User: The target is the iron-sulfur cluster assembly protein CyaY, from unclassified Gammaproteobacteria.

Target sequence: MIGSKDLSTNSDERWYNSHVDTLLMLIEDRFDDLEEDIDVDGANGQLTLTFSDRSQMVISRQPVQQEIWVAAKSGGFHLKWHTDHWSCAVTGERFSALLNRILGEQAGLKFDVFNPEDGL

Starting minibinder sequence: SAAGAGSAEERRRARYDLGNLILFIKVLKAAGKLSPEYRQSFLDMLRRFEKDPDPEVREKAREAIRELQ

Modelled complex:
Amino acid sequence: MIGSKDLSTNSDERWYNSHVDTLLMLIEDRFDDLEEDIDVDGANGQLTLTFSDRSQMVISRQPVQQEIWVAAKSGGFHLKWHTDHWSCAVTGERFSALLNRILGEQAGLKFDVFNPEDGL
Amino acid sequence: SAAGAGSAEERRRARYDLGNLILFIKVLKAAGKLSPEYRQSFLDMLRRFEKDPDPEVREKAREAIRELQ
């Protein structure tokens, strides 16, 4: 039941911060568990991944738009929340699918690191 | 008080948010993916930091705007 209690406009911001902080921790932990040589630096609501070819991916919170933004070699992508997952309207990709594609492009991975069950 | 601590934390968060935005733009620029639409959107976002109560944040925002234009 959305907005049924003493919640205000701040309840959307609180939900966004809590949810996105949790997702960023999950993503960082998943990269830390990989054996591949991917450098992950997580701080201040942003993850910076550096691949062996020195290309980068940045995953950044964007609370004003209530979005998650990704910058990668293939471009910039804006993720919006849709009911139960994050997706990019421009590409039609779920967040998990976008991340797996970028990892294939920039790290040469031939397997999915993330899946829909991760809440991405 | 909590209000005072929140204000200090809010100032620290603004510094980090600006630095994060600058890095995001840099990665897109290095990839050759900084479209005119992105450029304008990023300028609008950076201009919000020009009104930050912290003079260091304001100056860093101005520098980023000059580099992006």
């Amino acid at each position: 039941m959305i907005g049924s209690k003493d919640l205000s406009t701040n309840s959307d911001e609180r939900w966004y911060n809590s949810h996105v902080d949790t997702l960023l921790m999950l993503i960082e932990d998943r990269f830390d568990d990989l054996e591949e040589d991917i450098d992950v630096d997580g701080a201040n609501g942003q993850l910076t991944l550096t691949f062996s070819d020195r290309s980068q991916m940045v995953i950044s919170r964007q609370p004003v738009q209530q979005e998650i933004w990704v910058a990668a070699k293939s471009g910039g992508f804006h993720l919006k929340w849709h009911t139960d997952h994050w997706s990019c309207a421009v590409t039609g990709e779920r967040f998990s699918a976008l991340l797996n594609r970028i990892l294939g492009e920039q790290a040469g991975l031939k397997f999915d690191v993330f899946n829909p069950e991760d809440g991405l | 008080s909590a209000a005072g601590a929140g204000s200090a934390e809010e100032r620290r968060r603004a510094r980090y948010d600006l630095g994060n935005l600058i890095l995001f733009i840099k990665v897109l620029k290095a990839a050759g993916k900084l479209s005119p639409e992105y450029r304008q959107s990023f300028l609008d976002m950076l201009r919000r930091f020009e009104k930050d109560p912290d003079p260091e944040v304001r100056e860093k925002a101005r520098e980023a705007i000059r580099e992006l234009q």

Model: All structures and binding changes here are a computational model's predictions, not experimental observations.

User: What does N20F/A31S do to the binder in the first round?

Model: N20 hydrogen-bonds to the target's N44 backbone and Q46, while A31 rests against the target's K73. The variant ranks far lower than its parent, the starting design, and has no reliable docked position. Phenylalanine cannot make asparagine's side-chain hydrogen bonds, a plausible cause, though A31S may contribute.

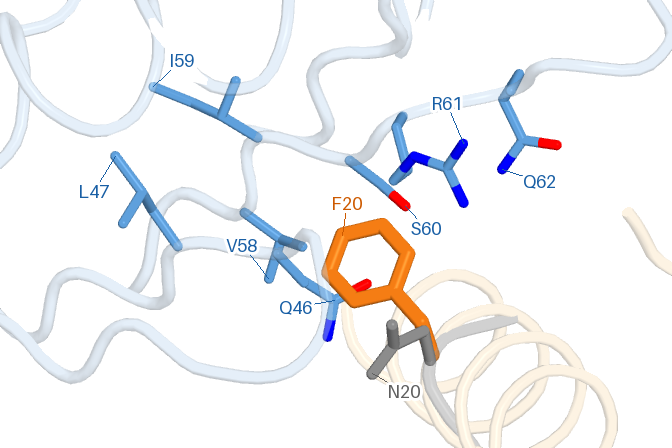
N20F overlaid on the parent's pose near the target's Q46, V58 and S60, with the old side chain gray, the new one orange and target residues blue. The close-ups each come from a single predicted structure, whose polar contacts are dashed; the description keeps to bonds found in a majority of the models.

User: What about R13Q?

Model: R13, on the binder's first helix, lies near another positive charge, the target's R61. Predicted binding is essentially unchanged, so the parent stays. Q13 makes no lasting contact, and binder Y38 loses touch with target H78. Removing the like charge brings no evident net benefit.

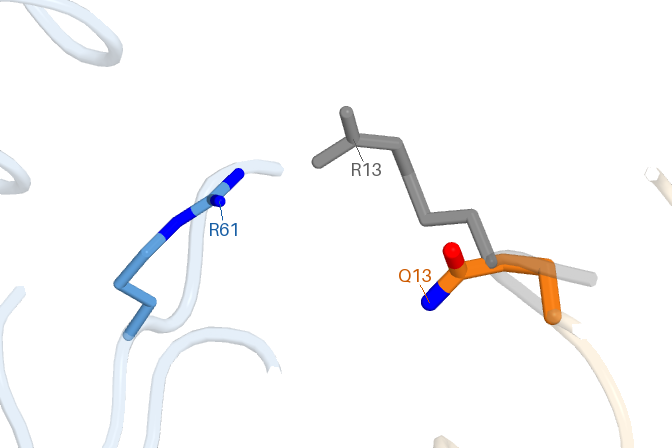
R13Q beside the target's R61.

User: How does F24N/Y38L/F49Y fare?

Model: F24 lies across the target's V58, S60, W69, V70 and A71. Y38, on the second helix, hydrogen-bonds to the target's G76 backbone and touches H78, while F49 has no stable partner. Together these substitutions are expected to reduce affinity sharply, and the model cannot place the binder with confidence. A small polar asparagine probably covers F24's largely nonpolar patch poorly, but the three effects cannot be separated.

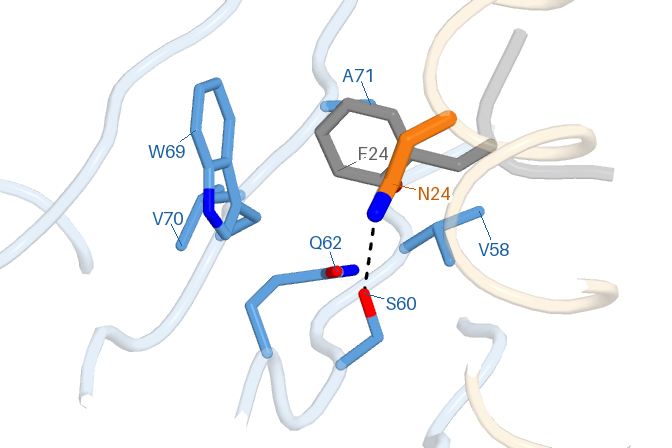
F24N by the target's V58, S60, W69 and A71.

User: And F24M/R48T?

Model: F24 covers that same patch, and the binder's R48 only grazes target V64. This pair ranks lower. M24 reaches the same target residues as phenylalanine, T48 of the binder makes no persistent contact, and binder M45 picks up target Q65. A flexible chain may fit the strand surface less well than a flat ring, although R48T could share the cost.

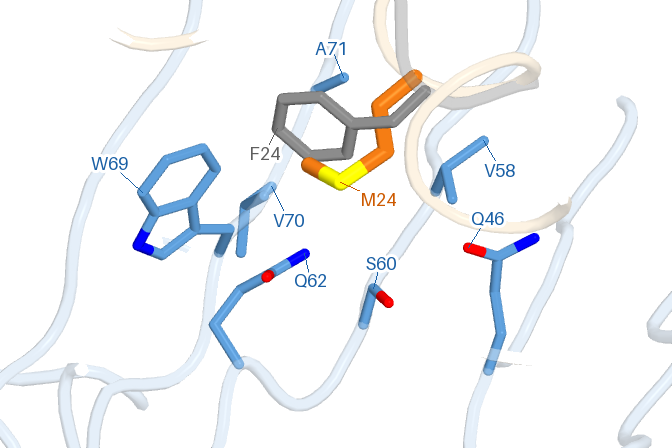
F24M against the target's V58, S60, W69 and A71.

User: What happens with F42S alone?

Model: F42, on the second helix, leans on the target's W69. The substitution is predicted to weaken binding. Serine no longer reaches the tryptophan, which suggests that nonpolar coverage of this large ring matters.

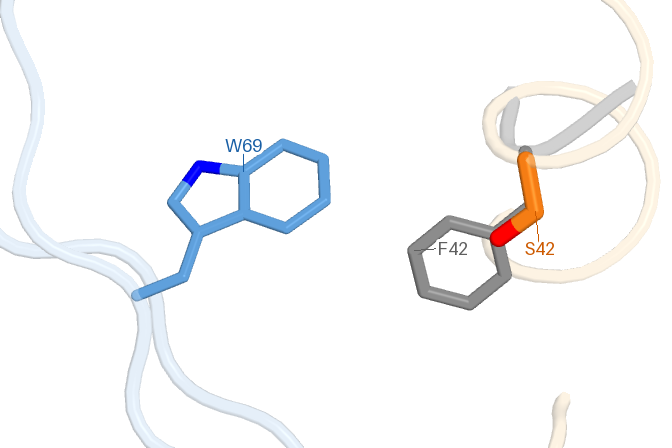
F42S near the target's W69.

User: Suppose the round is F24L/V27I.

Model: Beside F24's patch, V27 meets the target's Q56, V58 and A71. The design ranks much lower. L24 loses target V70 and I27 loses V58. Elsewhere, binder L21 gains W69 and M45 gains Q65, while Y38 loses H78. Both new side chains are hydrophobic, so shape is the likely issue, with neither substitution singled out.

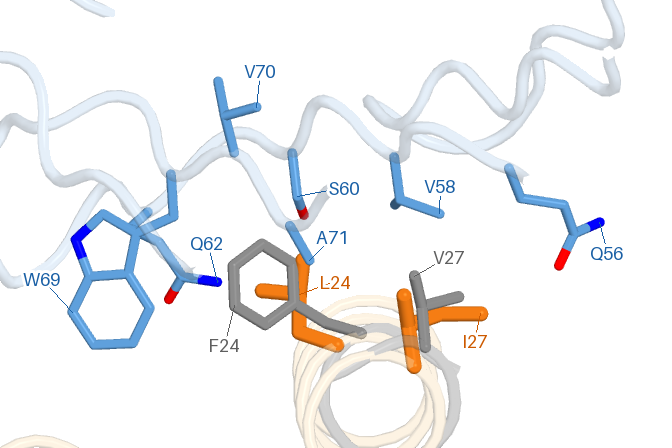
F24L/V27I facing the target's Q56, V58, W69 and A71.

User: What comes of L23I/F24Y/L28S?

Model: L23 touches the target's T48 and V58, F24 occupies its central patch, and L28 sits on the target's A71, G75 and G76. Predicted binding weakens greatly, and no dependable pose emerges. Branching at 23, an added hydroxyl at 24 and lost nonpolar bulk at 28 could each disturb the fit. The starting design remains the parent.

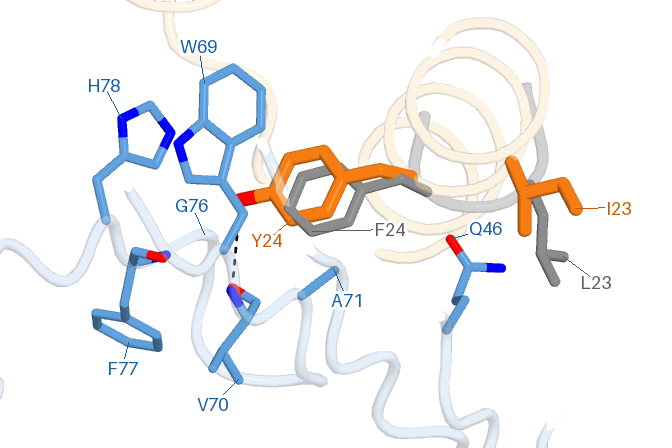
F24Y and L23I with the target's Q46, W69, V70 and A71.

User: How about L23K by itself?

Model: L23 lies against the target's T48 and V58. Lysine here is expected to enhance affinity, and this design becomes the parent. K23 keeps the V58 contact and hydrogen-bonds to target Q56, although the T48 contact goes and binder N20 loses its hydrogen bond to Q46. Lysine probably suits this mixed surface because its carbon chain can cover valine while its amine reaches glutamine.

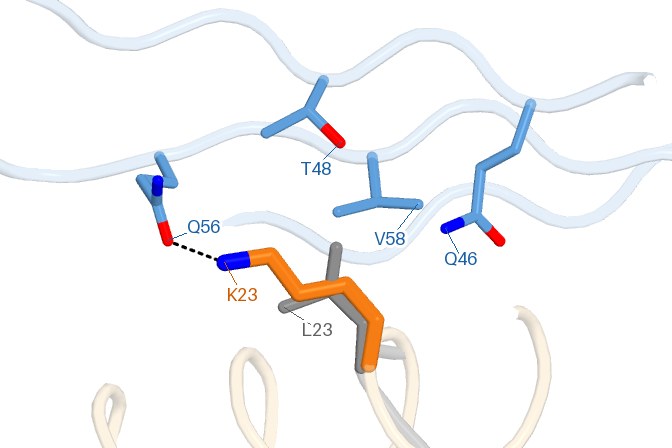
L23K among the target's Q46, T48, Q56 and V58.

User: What does S7T/A30E/Y38E do on that parent?

Model: S7, in the opening loop, and A30, on the first helix, have no lasting target contacts. Y38 touches the target's G76 and hydrogen-bonds to its backbone. The combination ranks higher, and all three substitutions carry forward. None of the new residues holds a steady contact, so the contacts do not explain the gain. They do show that Y38's hydrogen bond is dispensable in this setting.

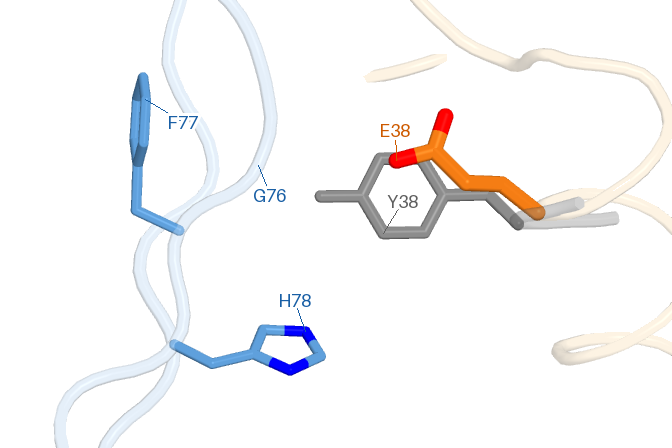
Y38E near the target's G76, F77 and H78.

User: And R13K/K23R/M45V?

Model: R13 is near the target's R61, K23 engages its Q56 and V58, and M45 rests on its W69. These substitutions are predicted to weaken binding. R23 hydrogen-bonds to target Q46 instead, and neither K13 nor V45 keeps a partner. Binder N20 gains a backbone hydrogen bond with Q46, and V27 gains target A72. Losing lysine's contacts or methionine's reach to W69 may outweigh those additions. Keeping the charge at 23 evidently does not preserve its contacts.

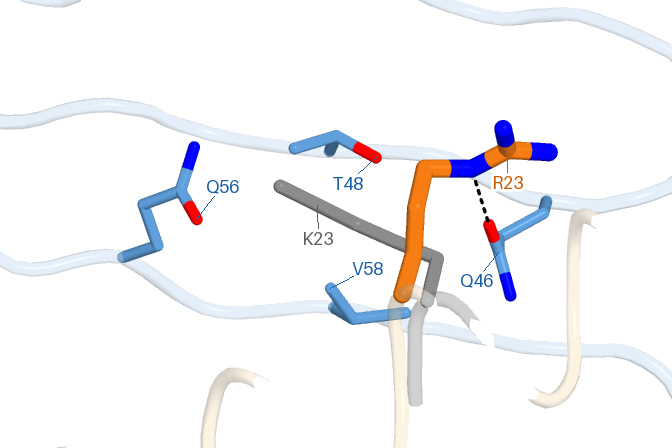
K23R with the target's Q46, T48, Q56 and V58.

User: Where does Y16W/V27I/L28E land?

Model: Y16 lies against the target's N44, V27 against Q56, V58 and A71, and L28 against A71, G75 and G76. It ranks far below the parent, with no trustworthy binding arrangement. Glutamate at 28 would press a charge onto alanine and glycines, which seems unfavorable, but the larger side chains at 16 and 27 might also interfere.

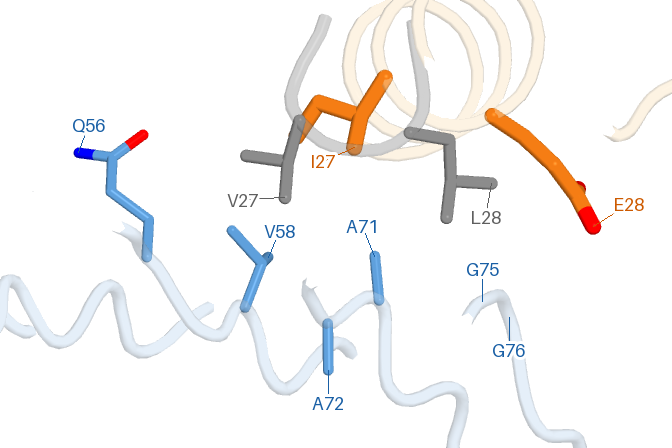
V27I and L28E near the target's Q56, V58, A71, G75 and G76.

User: What is the prediction for D17E/S35T?

Model: Neither D17, on the first helix, nor S35, in the following loop, makes a persistent target contact. The pair is predicted to strengthen binding and is kept in the new parent. E17 and T35 also lack steady contacts, but binder R13 is no longer close to target R61. Reduced repulsion is a doubtful explanation by itself, since R13Q makes no difference. Glutamate's greater preference for helices might help, but the cause remains uncertain.

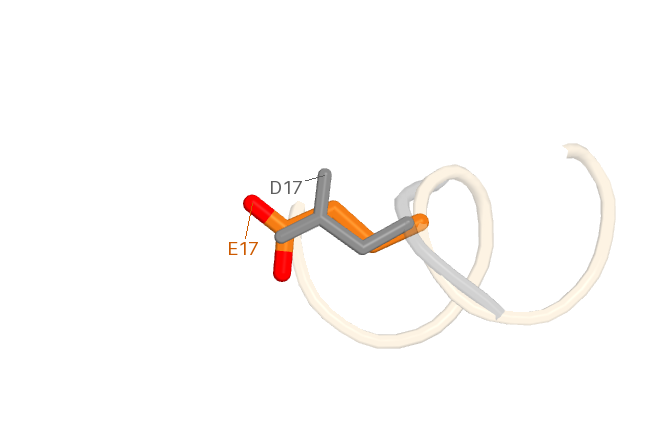
D17E, with no target residue close enough to draw.

User: What about K33P?

Model: K33, in the loop after the first helix, lies along the target's S74 and G75. Proline is expected to reduce affinity. It loses both contacts, and binder L28 slips off target A71. Its short, rigid ring probably removes lysine's reach and may also shift the neighboring helix end.

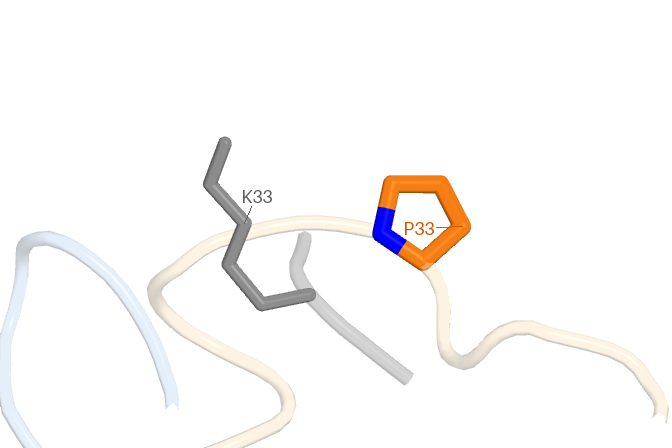
K33P with the old binder overlaid on the new pose and no target residue near enough to show.

User: Does G19S change anything?

Model: G19 is in the first helix and has no stable contact with the target. The variant ranks about level with the parent and is not adopted. Serine finds no partner either, so this position seems to have room for a small side chain without gaining from it.

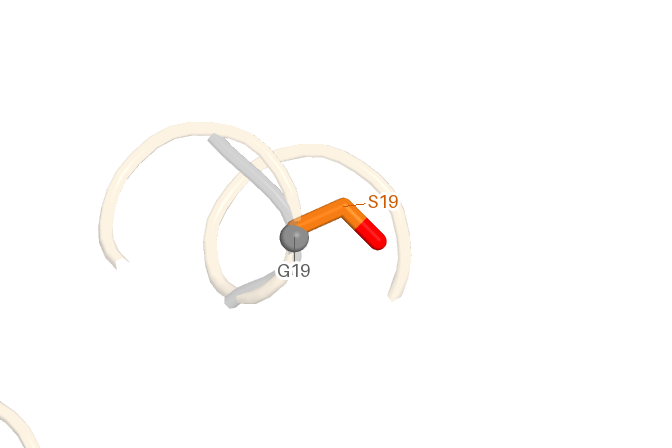
G19S, with no target residue within drawing range.

User: And K26R/D52S?

Model: K26, in the first helix, and D52, in a later loop, do not engage the target consistently. Expected affinity stays much the same, as does the parent. Neither replacement forms a lasting contact, which probably explains the indifference.

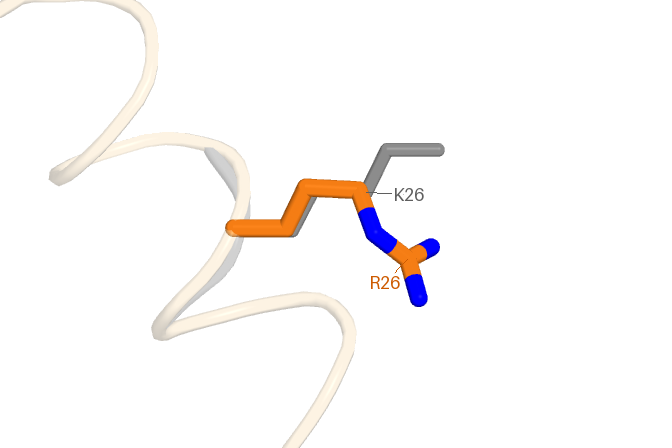
K26R, with no target residue close enough to appear.

User: How does S41E/P55A compare?

Model: S41 on the second helix and P55 on the third both lack steady target contacts. The ranking is effectively unchanged, and neither substitution carries forward. E41 just brushes the target's W69, apparently too lightly to matter, while A55 finds no partner.

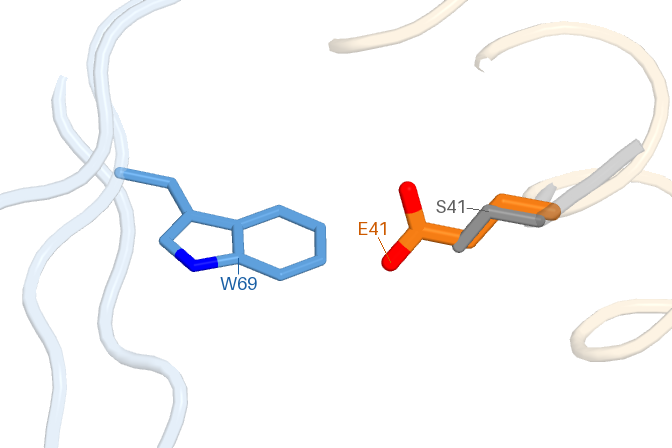
S41E near the target's W69.

User: What happens with K23L/E30A?

Model: K23 hydrogen-bonds to the target's Q56 and touches V58, while E30 has no regular partner. Restoring both starting residues is predicted to weaken binding. L23 contacts only target T48, and A30 makes no lasting contact. This agrees with the isolated L23K result and supports the value of reaching Q56, though losing E30 may contribute.

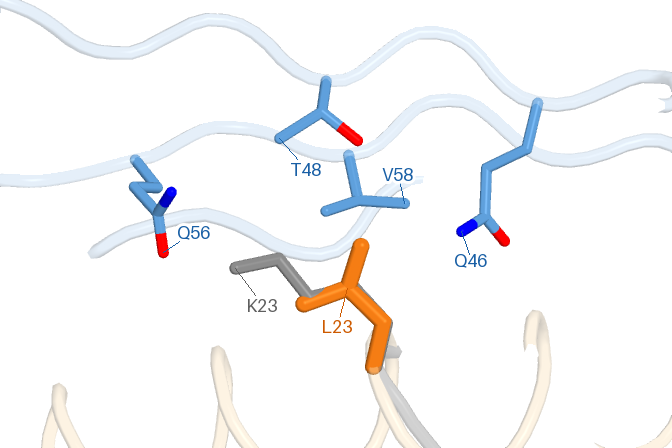
K23L among the target's Q46, T48, Q56 and V58.

User: What does A2L do?

Model: A2 sits in the binder's opening loop without a stable target contact. Predicted binding hardly moves, and the parent is retained. Leucine makes no steady contact either, so the extra hydrophobic surface seems to go unused.

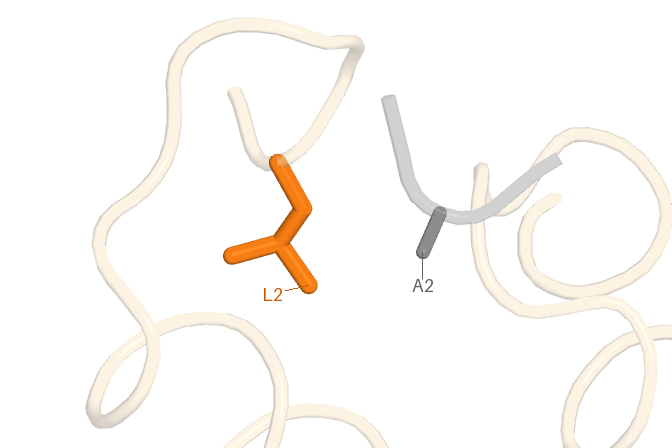
A2L with the old binder superposed on the new pose and no target residue close enough to draw.

User: And Y16Q/V27Y/E38S?

Model: Y16 meets the target's N44, V27 now meets Q56 and A71, and E38 only skims G76. This set is expected to reduce affinity greatly, and the binder's placement becomes unreliable. Tyrosine may be too large for valine's space against the strands, while glutamine removes the ring beside N44. Neither effect is isolated from the other or from E38S.

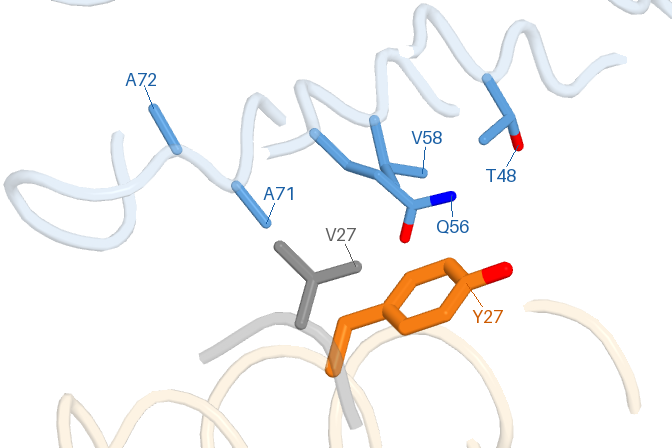
V27Y by the target's T48, Q56, V58, A71 and A72.

User: Which design is best overall, and what does this target want from a binder?

Model: The best carries S7T/D17E/L23K/A30E/S35T/Y38E. It ranks far higher than the starting design, and its interface is predicted with confidence.

Final sequence: SAAGAGTAEERRRARYELGNLIKFIKVLKEAGKLTPEERQSFLDMLRRFEKDPDPEVREKAREAIRELQ

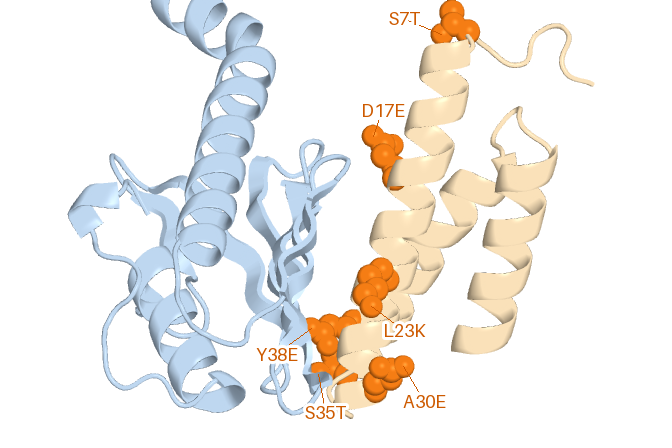
The final complex, with the target pale blue, the binder pale orange and side chains that differ from the start as orange spheres.

The predictions favor a first helix laid across the target's strands, centered on F24 over V58, S60, W69, V70 and A71. Compact V27 sits against target Q56 and A71, and nonpolar L28 against A71, G75 and G76. Every variant altering one of these three ranks lower, though always with other substitutions present.

At binder position 23, the predictions favor lysine, which covers target V58 and hydrogen-bonds to Q56. It is the only gain traced to a single substitution. Toward one end of the interface, binder Y16 touches target N44, and N20 hydrogen-bonds to that residue's backbone while resting on Q46. At the other, small A31 meets target K73, and long K33 reaches S74 and G75. From the second helix, hydrophobic F42 and M45 cover the target's W69.

The clearest things to avoid are serine at 42 and proline at 33, each predicted to weaken binding on its own. Combined substitutions also caution against replacing F24, enlarging V27, making L28 polar or charged, shortening M45 and removing N20's hydrogen-bonding group. Positions outside the contact surface are generally tolerant, and the gains that involve them have no clear explanation in the contacts.